# Substitutions in a minibinder against dihydrofolate reductase

The target is dihydrofolate reductase from Actinomycetota.

Target sequence: MIRAIAAIDDRLGLATDTGIPWNVPADVAHFRAMTASSNVLMGYATYAEFDRPMPERINYVATRRVEALRTGFMAVDDVVSFLSTGLVGDIWIIGGAAVYASTLPFIQELSLTRVQGDFGCTKFFPPFETSFRLTAEAVPPAADGVPAVRFQTWQRDLGLSKSEEAEDRSSSS

Starting binder sequence: MKKPYKEAFEIIQKALEKYSEKFGIPFSGLAAFDDLDDEEEAFEALKAYALEFAKSLKEKDEKDYRKFVKLLNKALRYVKENQ

This is the structural model for those sequences.
Amino acid sequence: MIRAIAAIDDRLGLATDTGIPWNVPADVAHFRAMTASSNVLMGYATYAEFDRPMPERINYVATRRVEALRTGFMAVDDVVSFLSTGLVGDIWIIGGAAVYASTLPFIQELSLTRVQGDFGCTKFFPPFETSFRLTAEAVPPAADGVPAVRFQTWQRDLGLSKSEEAEDRSSSS
Amino acid sequence: MKKPYKEAFEIIQKALEKYSEKFGIPFSGLAAFDDLDDEEEAFEALKAYALEFAKSLKEKDEKDYRKFVKLLNKALRYVKENQ
């Protein structure tokens, strides 16, 4: 199953030019728990933030520069072709913005941490709500000085009824 | 970046900026697509992003959705014709 995991603010923001603008320890723990037994796919700029591969899994990096990768990372030179085979098994897409965008058509499940607020991000998760349906939500305990968060699971929506009932016929006046 | 991709990127990015500002739909600028170091893959990522953006735009305004899709198709055609 192809899944994505991300933390996004109220504007679908992923990061500023200087990195992730929030500090949510519960999200770090959530990320580790959700991805613990599964392979991961990341873009090259995201890979550059890792000193070492995540243990006990394949760490795929979207790049054609195989010789540039540190030991323990595996190059994927065509992400769309790689995912199109249907043979990748369980994999989590972990960013960044370009990789979320290019892989979204293949993603069956989103694990989204919704960070309350607008953090002035310059990198955004693609608009997704027309293609997915919210199926689960959990609210972790509040912590002083930490933004409020919700952990959400979204499933790819194959149903016709919502798209046929929605807004194709909004009156213009 | 090769000239056909660069010009197509600029067409799509201008369209994303315009309709993002008009309707409050978030978009990632060119710098976000440097997460992919292959220009063909970066262009495919931008195309996939633009298609999801278009779905969101259609729910807000059908006329502007059609204008956006025309700009997207112009950019895709330019890449195809210059390969």
């Amino acid at each position: 199953m192809i899944r994505a995991i991300a933390a996004i603010d109220d504007r679908l923001g992923l990061a500023t030019d200087t990195g992730i603008p929030w500090n949510v320890p519960a999200d770090v723990a959530h990320f580790r728990a959700m991805t613990a037994s599964s392979n991961v796919l990341m873009g090259y700029a995201t890979y550059a933030e890792f000193d070492r591969p995540m243990p006990e899994r394949i760490n795929y990096v979207a790049t054609r520069r195989v010789e540039a990768l540190r030991t323990g990372f595996m190059a994927v030179d065509d992400v769309v072709s790689f995912l199109s085979t249907g043979l990748v098994g369980d994999i989590w897409i972990i960013g960044g913005a370009a990789v979320y965008a290019s892989t979204l058509p293949f993603i069956q499940e989103l694990s989204l941490t919704r960070v309350q607020g607008d953090f002035g991000c310059t990198k955004f998760f693609p608009p997704f709500e027309t293609s997915f349906r919210l199926t689960a939500e959990a609210v972790p305990p509040a912590a002083d000085g930490v933004p409020a968060v919700r952990f959400q699971t979204w499933q790819r929506d194959l149903g016709l009824s919502k798209s046929e009932e929605a807004e194709d016929r909004s009156s213009s006046s | 970046m090769k000239k056909p991709y660069k010009e197509a990127f600029e067409i799509i990015q201008k369209a994303l900026e315009k309709y993002s500002e008009k309707f409050g739909i978030p978009f990632s600028g060119l710098a976000a697509f440097d997460d992919l170091d292959d220009e063909e893959e970066a262009f495919e990522a931008l195309k996939a992003y633009a298609l999801e953006f278009a779905k969101s735009l259609k729910e807000k305004d059908e006329k502007d959705y059609r204008k956006f899709v025309k700009l997207l198709n112009k950019a895709l055609r330019y890449v195809k014709e210059n390969q």

None of these binders has been made or tested; all structures and binding effects are computed predictions.

## Around binder helix 2

Problem. Does changing the binder's aspartate 35 to serine, aspartate 38 to glutamine and glutamate 59 to asparagine make a better binder?

Solution. No, a worse one is predicted, with no reliable placement on the target. In the starting baseline, Asp35 in helix 2 hydrogen-bonds to the backbone of target Tyr44, Ala45, Thr46 and Gly96. Loop residue Asp38 forms a salt bridge with target Arg64, and Glu59 in helix 3 touches target Thr130. Removing these negative charges may undo important anchors.

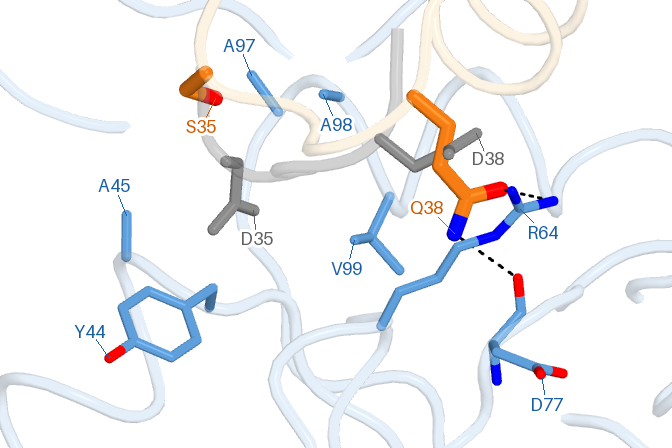
Aspartate 35 to serine and aspartate 38 to glutamine near target Tyr44 and Arg64, with old side chains gray, new ones orange and target residues blue. The close-ups each come from a single predicted structure, whose polar contacts are dashed; the text counts only contacts that most of the models share.

Problem. Does binding get worse or better with leucine 36 to tryptophan, alanine 48 to threonine and glutamate 59 to threonine?

Solution. Worse, most likely; the mutant's position is uncertain. Baseline Leu36 in helix 2 nestles against target Ala98 and Val99, where tryptophan may be too bulky. Either threonine could also contribute.

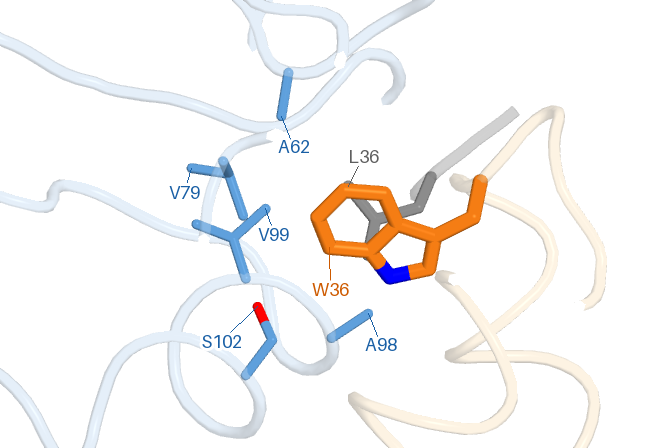
Leucine 36 to tryptophan beside target Ala98 and Val99.

## Helix 3 and its neighbours

Problem. Is binding diminished by glutamate 41 to glutamine, tyrosine 49 to glutamine and lysine 58 to arginine?

Solution. No; predicted binding is greatly enhanced. Glu41 in helix 3 puts a negative charge beside target Asp78. Neutral Gln41 plausibly relieves that repulsion while hydrogen-bonding to the backbone of target Asp77 and Val79. Gln49 gives up most of tyrosine's contact with target Ala101, Pro126 and Pro127, and position 58 has no lasting contact either way. This mutant becomes the baseline.

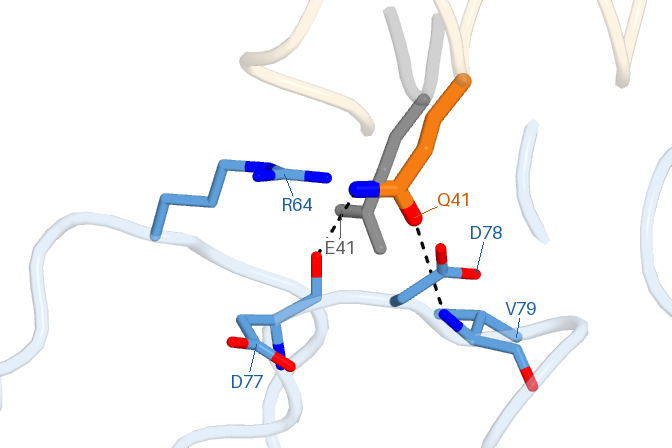
Glutamate 41 to glutamine beside target Asp77, Asp78 and Val79.

Problem. How do alanine 48 to valine and serine 56 to alanine affect the bound state?

Solution. The modelled bound state is stabilised. Ala48 in helix 3 scarcely reaches the target, whereas Val48 rests against target Ala101 and Pro105, probably burying more nonpolar surface. Position 56 only grazes the target before and after. Both substitutions join the baseline.

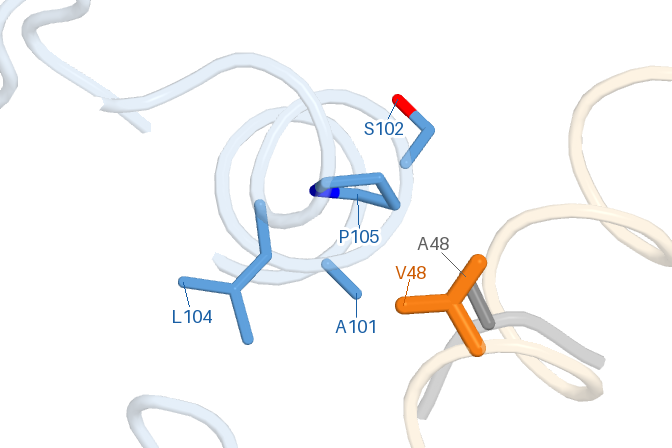
Alanine 48 to valine beside target Ala101 and Pro105.

Problem. Do aspartate 35 to glutamate and glutamate 44 to asparagine make a better binder?

Solution. Yes, by prediction they do. The longer Glu35 keeps its charge, touches target Gly43 and Ala98 and bonds to the backbone of target Tyr44, but loses several of aspartate's hydrogen bonds. Binder Asn44 only brushes target Val80 and Ser102. The contacts do not clearly explain the gain. Both substitutions are kept.

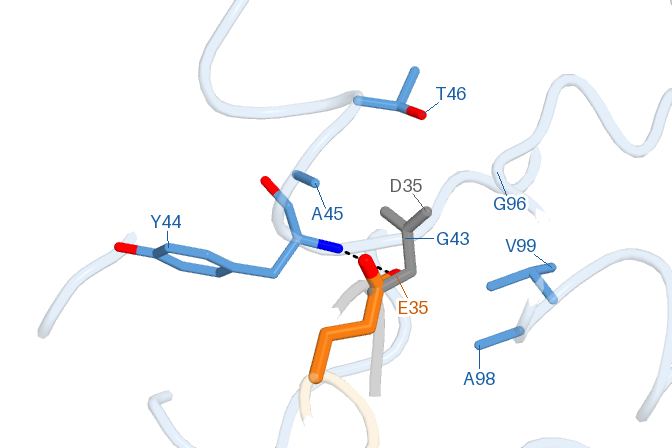
Aspartate 35 to glutamate beside target Gly43, Tyr44 and Ala98.

Problem. Does binding get worse or better with glutamine 41 to glutamate and valine 48 to alanine?

Solution. Much worse, most likely. Glu41 loses glutamine's backbone hydrogen bonds and returns negative charge to target Asp77 and Asp78. Ala48 keeps target Pro105 but lets go of Ala101 and Leu104. This supports the earlier explanations without separating the two effects.

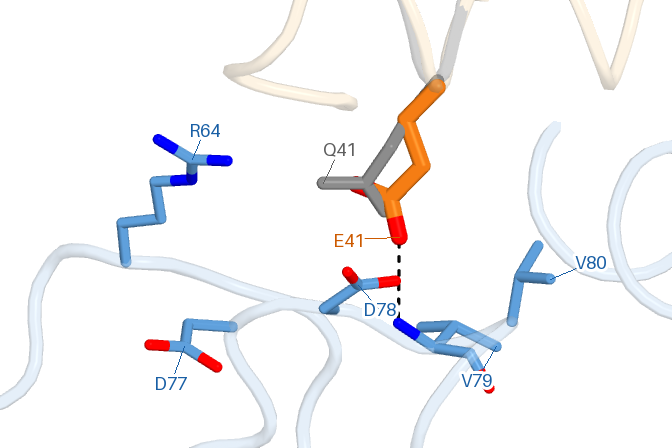
Glutamine 41 to glutamate beside target Asp77, Asp78 and Val79.

Problem. Is binding diminished by phenylalanine 27 to lysine, alanine 45 to valine and valine 48 to leucine?

Solution. Yes, predicted binding is greatly diminished, and no dependable arrangement emerges. Binder Ala45 already meets target Ser102, and Val48 lies against the same target helix, so enlarging both may crowd it. Lysine also replaces a loop aromatic that skims target Phe124.

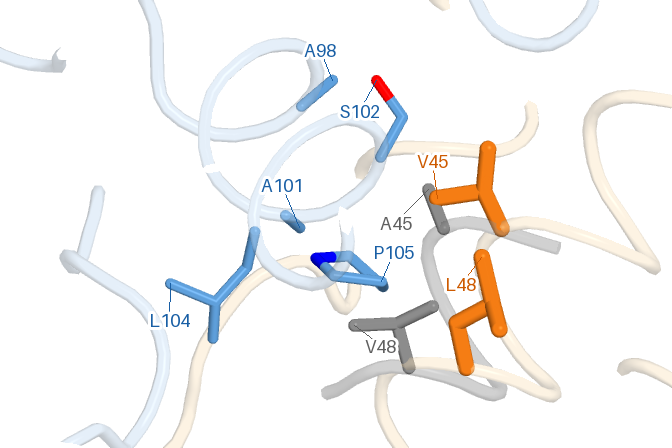
Valine 48 to leucine and alanine 45 to valine facing target Ala101, Ser102 and Pro105.

## The edges of the interface

Problem. What impact do glycine 29 to proline and alanine 32 to aspartate have on the bound state?

Solution. It is predicted to be destabilised. Loop residue Pro29 gains a faint contact with target Thr122, and Asp32 in helix 2 forms a salt bridge with target Lys123. The contacts leave the loss unexplained, though a salt bridge need not repay the cost of taking water from its charges.

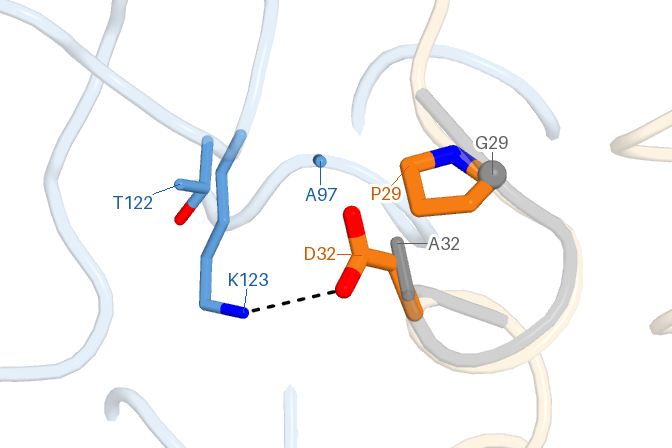
Alanine 32 to aspartate and glycine 29 to proline near target Thr122 and Lys123.

Problem. Do phenylalanine 27 to tyrosine and glutamate 59 to leucine make a better binder?

Solution. No, the prediction is about the same. Tyr27 skims target Phe124 as phenylalanine does, and Leu59 meets target Thr130 as glutamate does. The baseline stands.

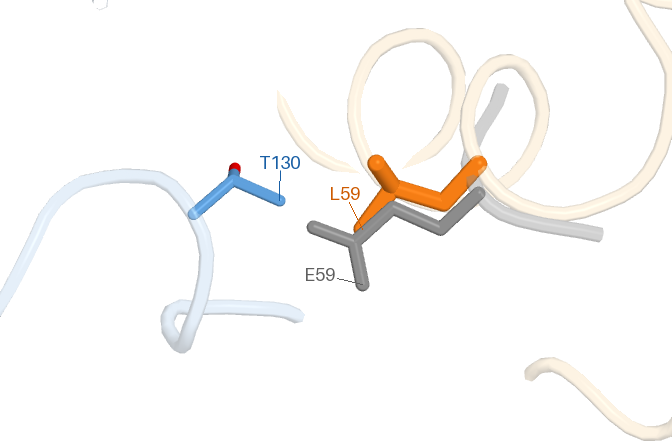
Glutamate 59 to leucine beside target Thr130.

Problem. Does binding get worse or better with glycine 29 to proline, glutamate 59 to isoleucine and valine 69 to methionine?

Solution. Better, most likely. Pro29 again grazes target Thr122, Ile59 keeps the contact with target Thr130, and Met69 in helix 4 stays clear of the target. Proline may stiffen the loop, but the contacts single out no cause. Its presence here makes Asp32 the likelier source of the earlier loss. All three substitutions enter the baseline.

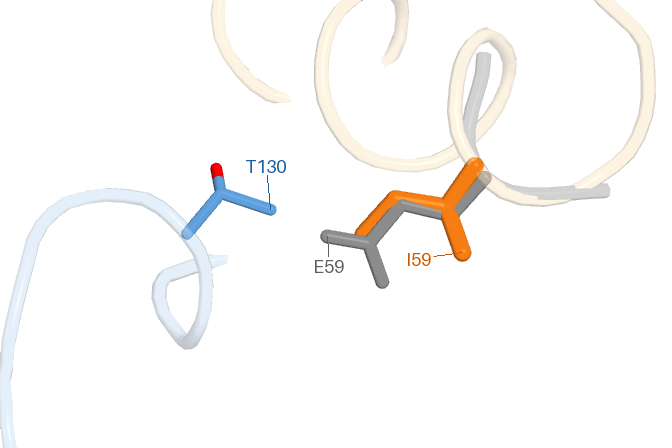
Glutamate 59 to isoleucine beside target Thr130.

## The centre of the interface

Problem. Is binding diminished by leucine 36 to isoleucine, glutamine 41 to histidine and alanine 45 to glutamine?

Solution. Yes, severely in the prediction, which cannot place the mutant reliably. Glutamine may not fit where binder Ala45 meets target Ala101 and Ser102. Histidine may miss Gln41's backbone hydrogen bonds, and isoleucine changes the shape offered to target Ala98.

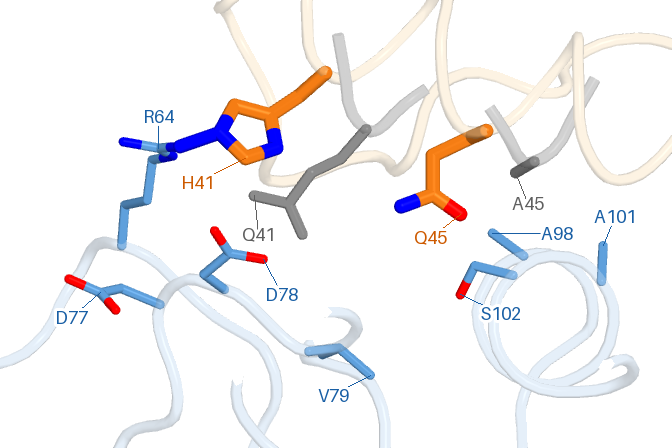
Glutamine 41 to histidine and alanine 45 to glutamine near target Asp78, Val79 and Ser102.

Problem. How do glutamate 35 to leucine, aspartate 37 to glutamate and asparagine 44 to tryptophan affect the bound state?

Solution. The computed bound state is strongly destabilised. Leu35, whose side chain cannot hydrogen-bond, loses all of glutamate's contacts, while Glu37 stays marginal near target Arg64. Trp44 gains contact with target Val80 and a hydrogen bond to the backbone of target Ser102, apparently too little compensation. Binder Gln41 also loses its bond to target Val79.

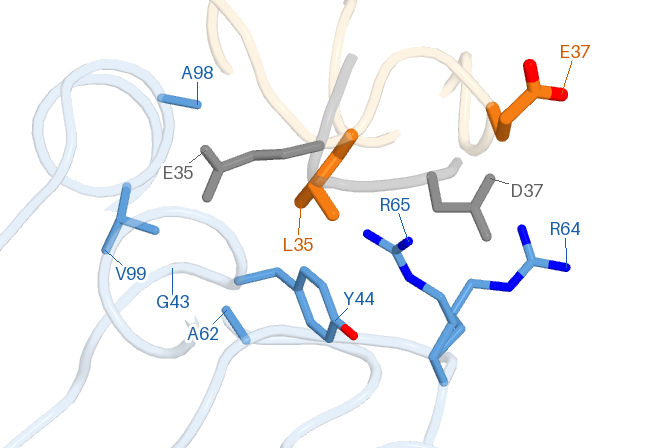
Glutamate 35 to leucine and aspartate 37 to glutamate near target Tyr44 and Arg64.

Problem. Do phenylalanine 33 to tyrosine, leucine 36 to lysine and valine 48 to tyrosine make a better binder?

Solution. No, a far worse one is expected. Tyr33 in helix 2 loses target Ala101, Lys36 leaves target Ala98, and Tyr48 trades target Ala101 and Leu104 for Ser102. Larger, more polar groups seem ill suited to this mostly nonpolar patch.

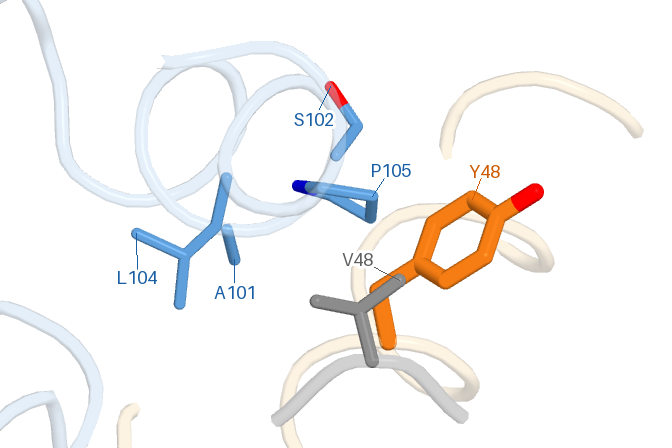
Valine 48 to tyrosine beside target Ala101, Ser102 and Pro105.

## Across the binding face

Problem. Does binding get worse or better with phenylalanine 27 to tyrosine and leucine 71 to alanine?

Solution. Most likely neither. Tyr27 stays at the fringe of target Phe124, and position 71 in helix 4 has no persistent target contact. Neither substitution is kept.

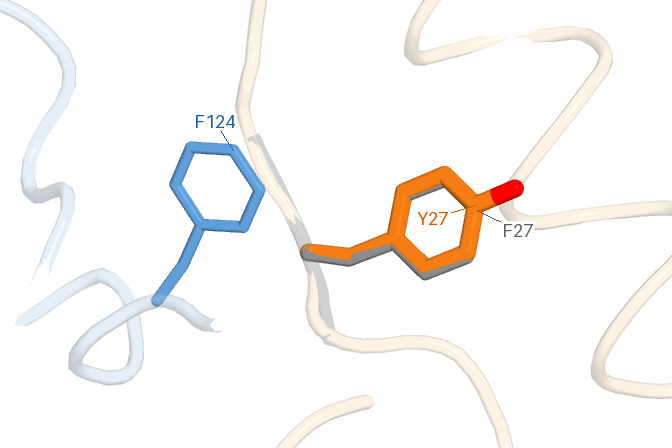
Phenylalanine 27 to tyrosine beside target Phe124.

Problem. Is binding diminished by glutamate 35 to methionine, valine 48 to isoleucine and isoleucine 59 to lysine?

Solution. Yes, the predicted loss is large. Met35 disengages, giving up the hydrogen bond to target Tyr44. Ile48 exchanges target Leu104 for Ser102, and Lys59 still reaches target Thr130. Position 35 changes most and is the leading suspect.

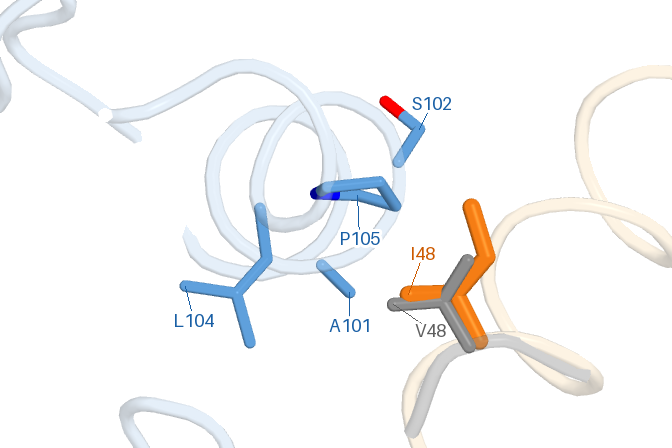
Valine 48 to isoleucine beside target Ala101, Ser102 and Leu104.

Problem. What impact do proline 26 to phenylalanine, glutamate 35 to glutamine and phenylalanine 53 to leucine have on the bound state?

Solution. It is sharply destabilised in the model. Gln35 touches target Ala45 but loses the bond to target Tyr44; because it is nearly glutamate's size, charge may be what matters. However, Phe26 also loses target Leu12, neighbouring Gly24 loses its backbone bond to target Arg11, and Leu53 gives up a faint contact with target Pro127.

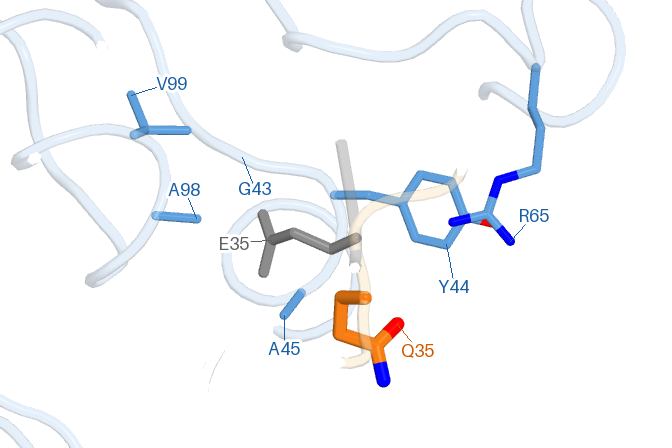
Glutamate 35 to glutamine beside target Gly43, Tyr44 and Ala45.

Problem. Do phenylalanine 27 to tyrosine and aspartate 61 to asparagine make a better binder?

Solution. No, predicted binding is essentially unchanged. Tyr27 again just brushes target Phe124, and loop position 61 stays off the target. A salt bridge appears between binder Asp37 and target Arg65 without evident benefit. The baseline is retained.

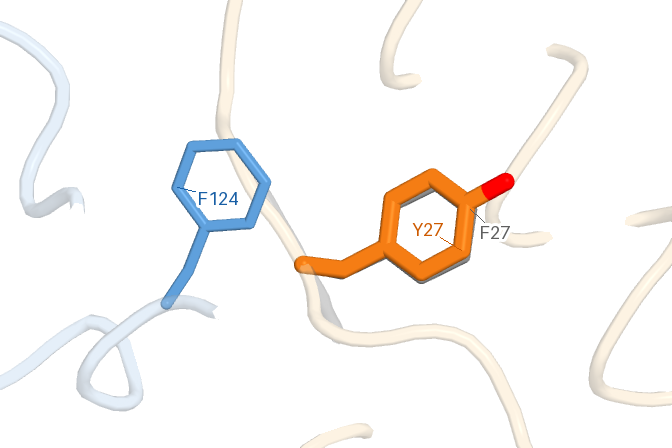
Phenylalanine 27 to tyrosine near target Phe124.

## The whole interface

The best design is the baseline that introduced Pro29, Ile59 and Met69. It also carries Glu35, Gln41, Asn44, Val48, Gln49, Ala56 and Arg58. It is predicted to bind far better than the start, with a confidently modelled interface.

Final binder sequence: MKKPYKEAFEIIQKALEKYSEKFGIPFSPLAAFDELDDEEQAFNALKVQALEFAKALRIKDEKDYRKFMKLLNKALRYVKENQ

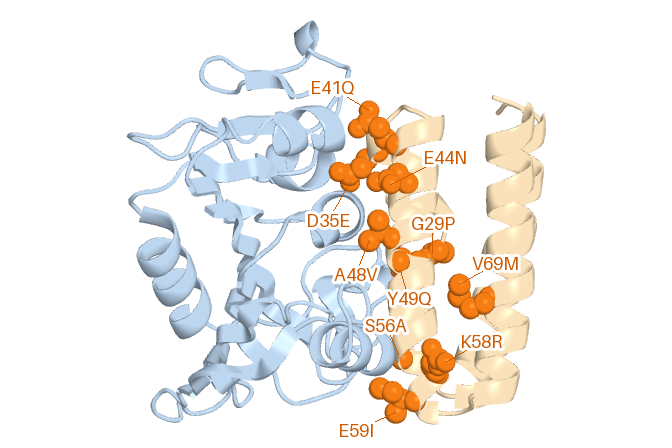
The final complex, with the target pale blue, the binder pale orange and side chains that differ from the start as orange spheres.

Because substitutions come in groups, each position's preference is an inference. The predictions favor an acidic residue at binder position 35, against the backbone around target Tyr44, and neutral glutamine at 41, beside target Asp77 and Asp78. Along the target helix from Ala98 to Pro105, they favor closely fitted nonpolar side chains: Phe33, Leu36, a small Ala45 and a medium-sized Val48.

Around this core, the best design keeps Pro26 against target Leu12 and Phe124, Asp38 paired with target Arg64, and Glu52 and Lys55 hydrogen-bonded to target Ser131. Position 27 accepts phenylalanine or tyrosine, and 59 accepts varied side chains. The predictions argue against removing the charge at 35, placing an acid at 41, adding bulk at 36 or 45, and going beyond valine at 48.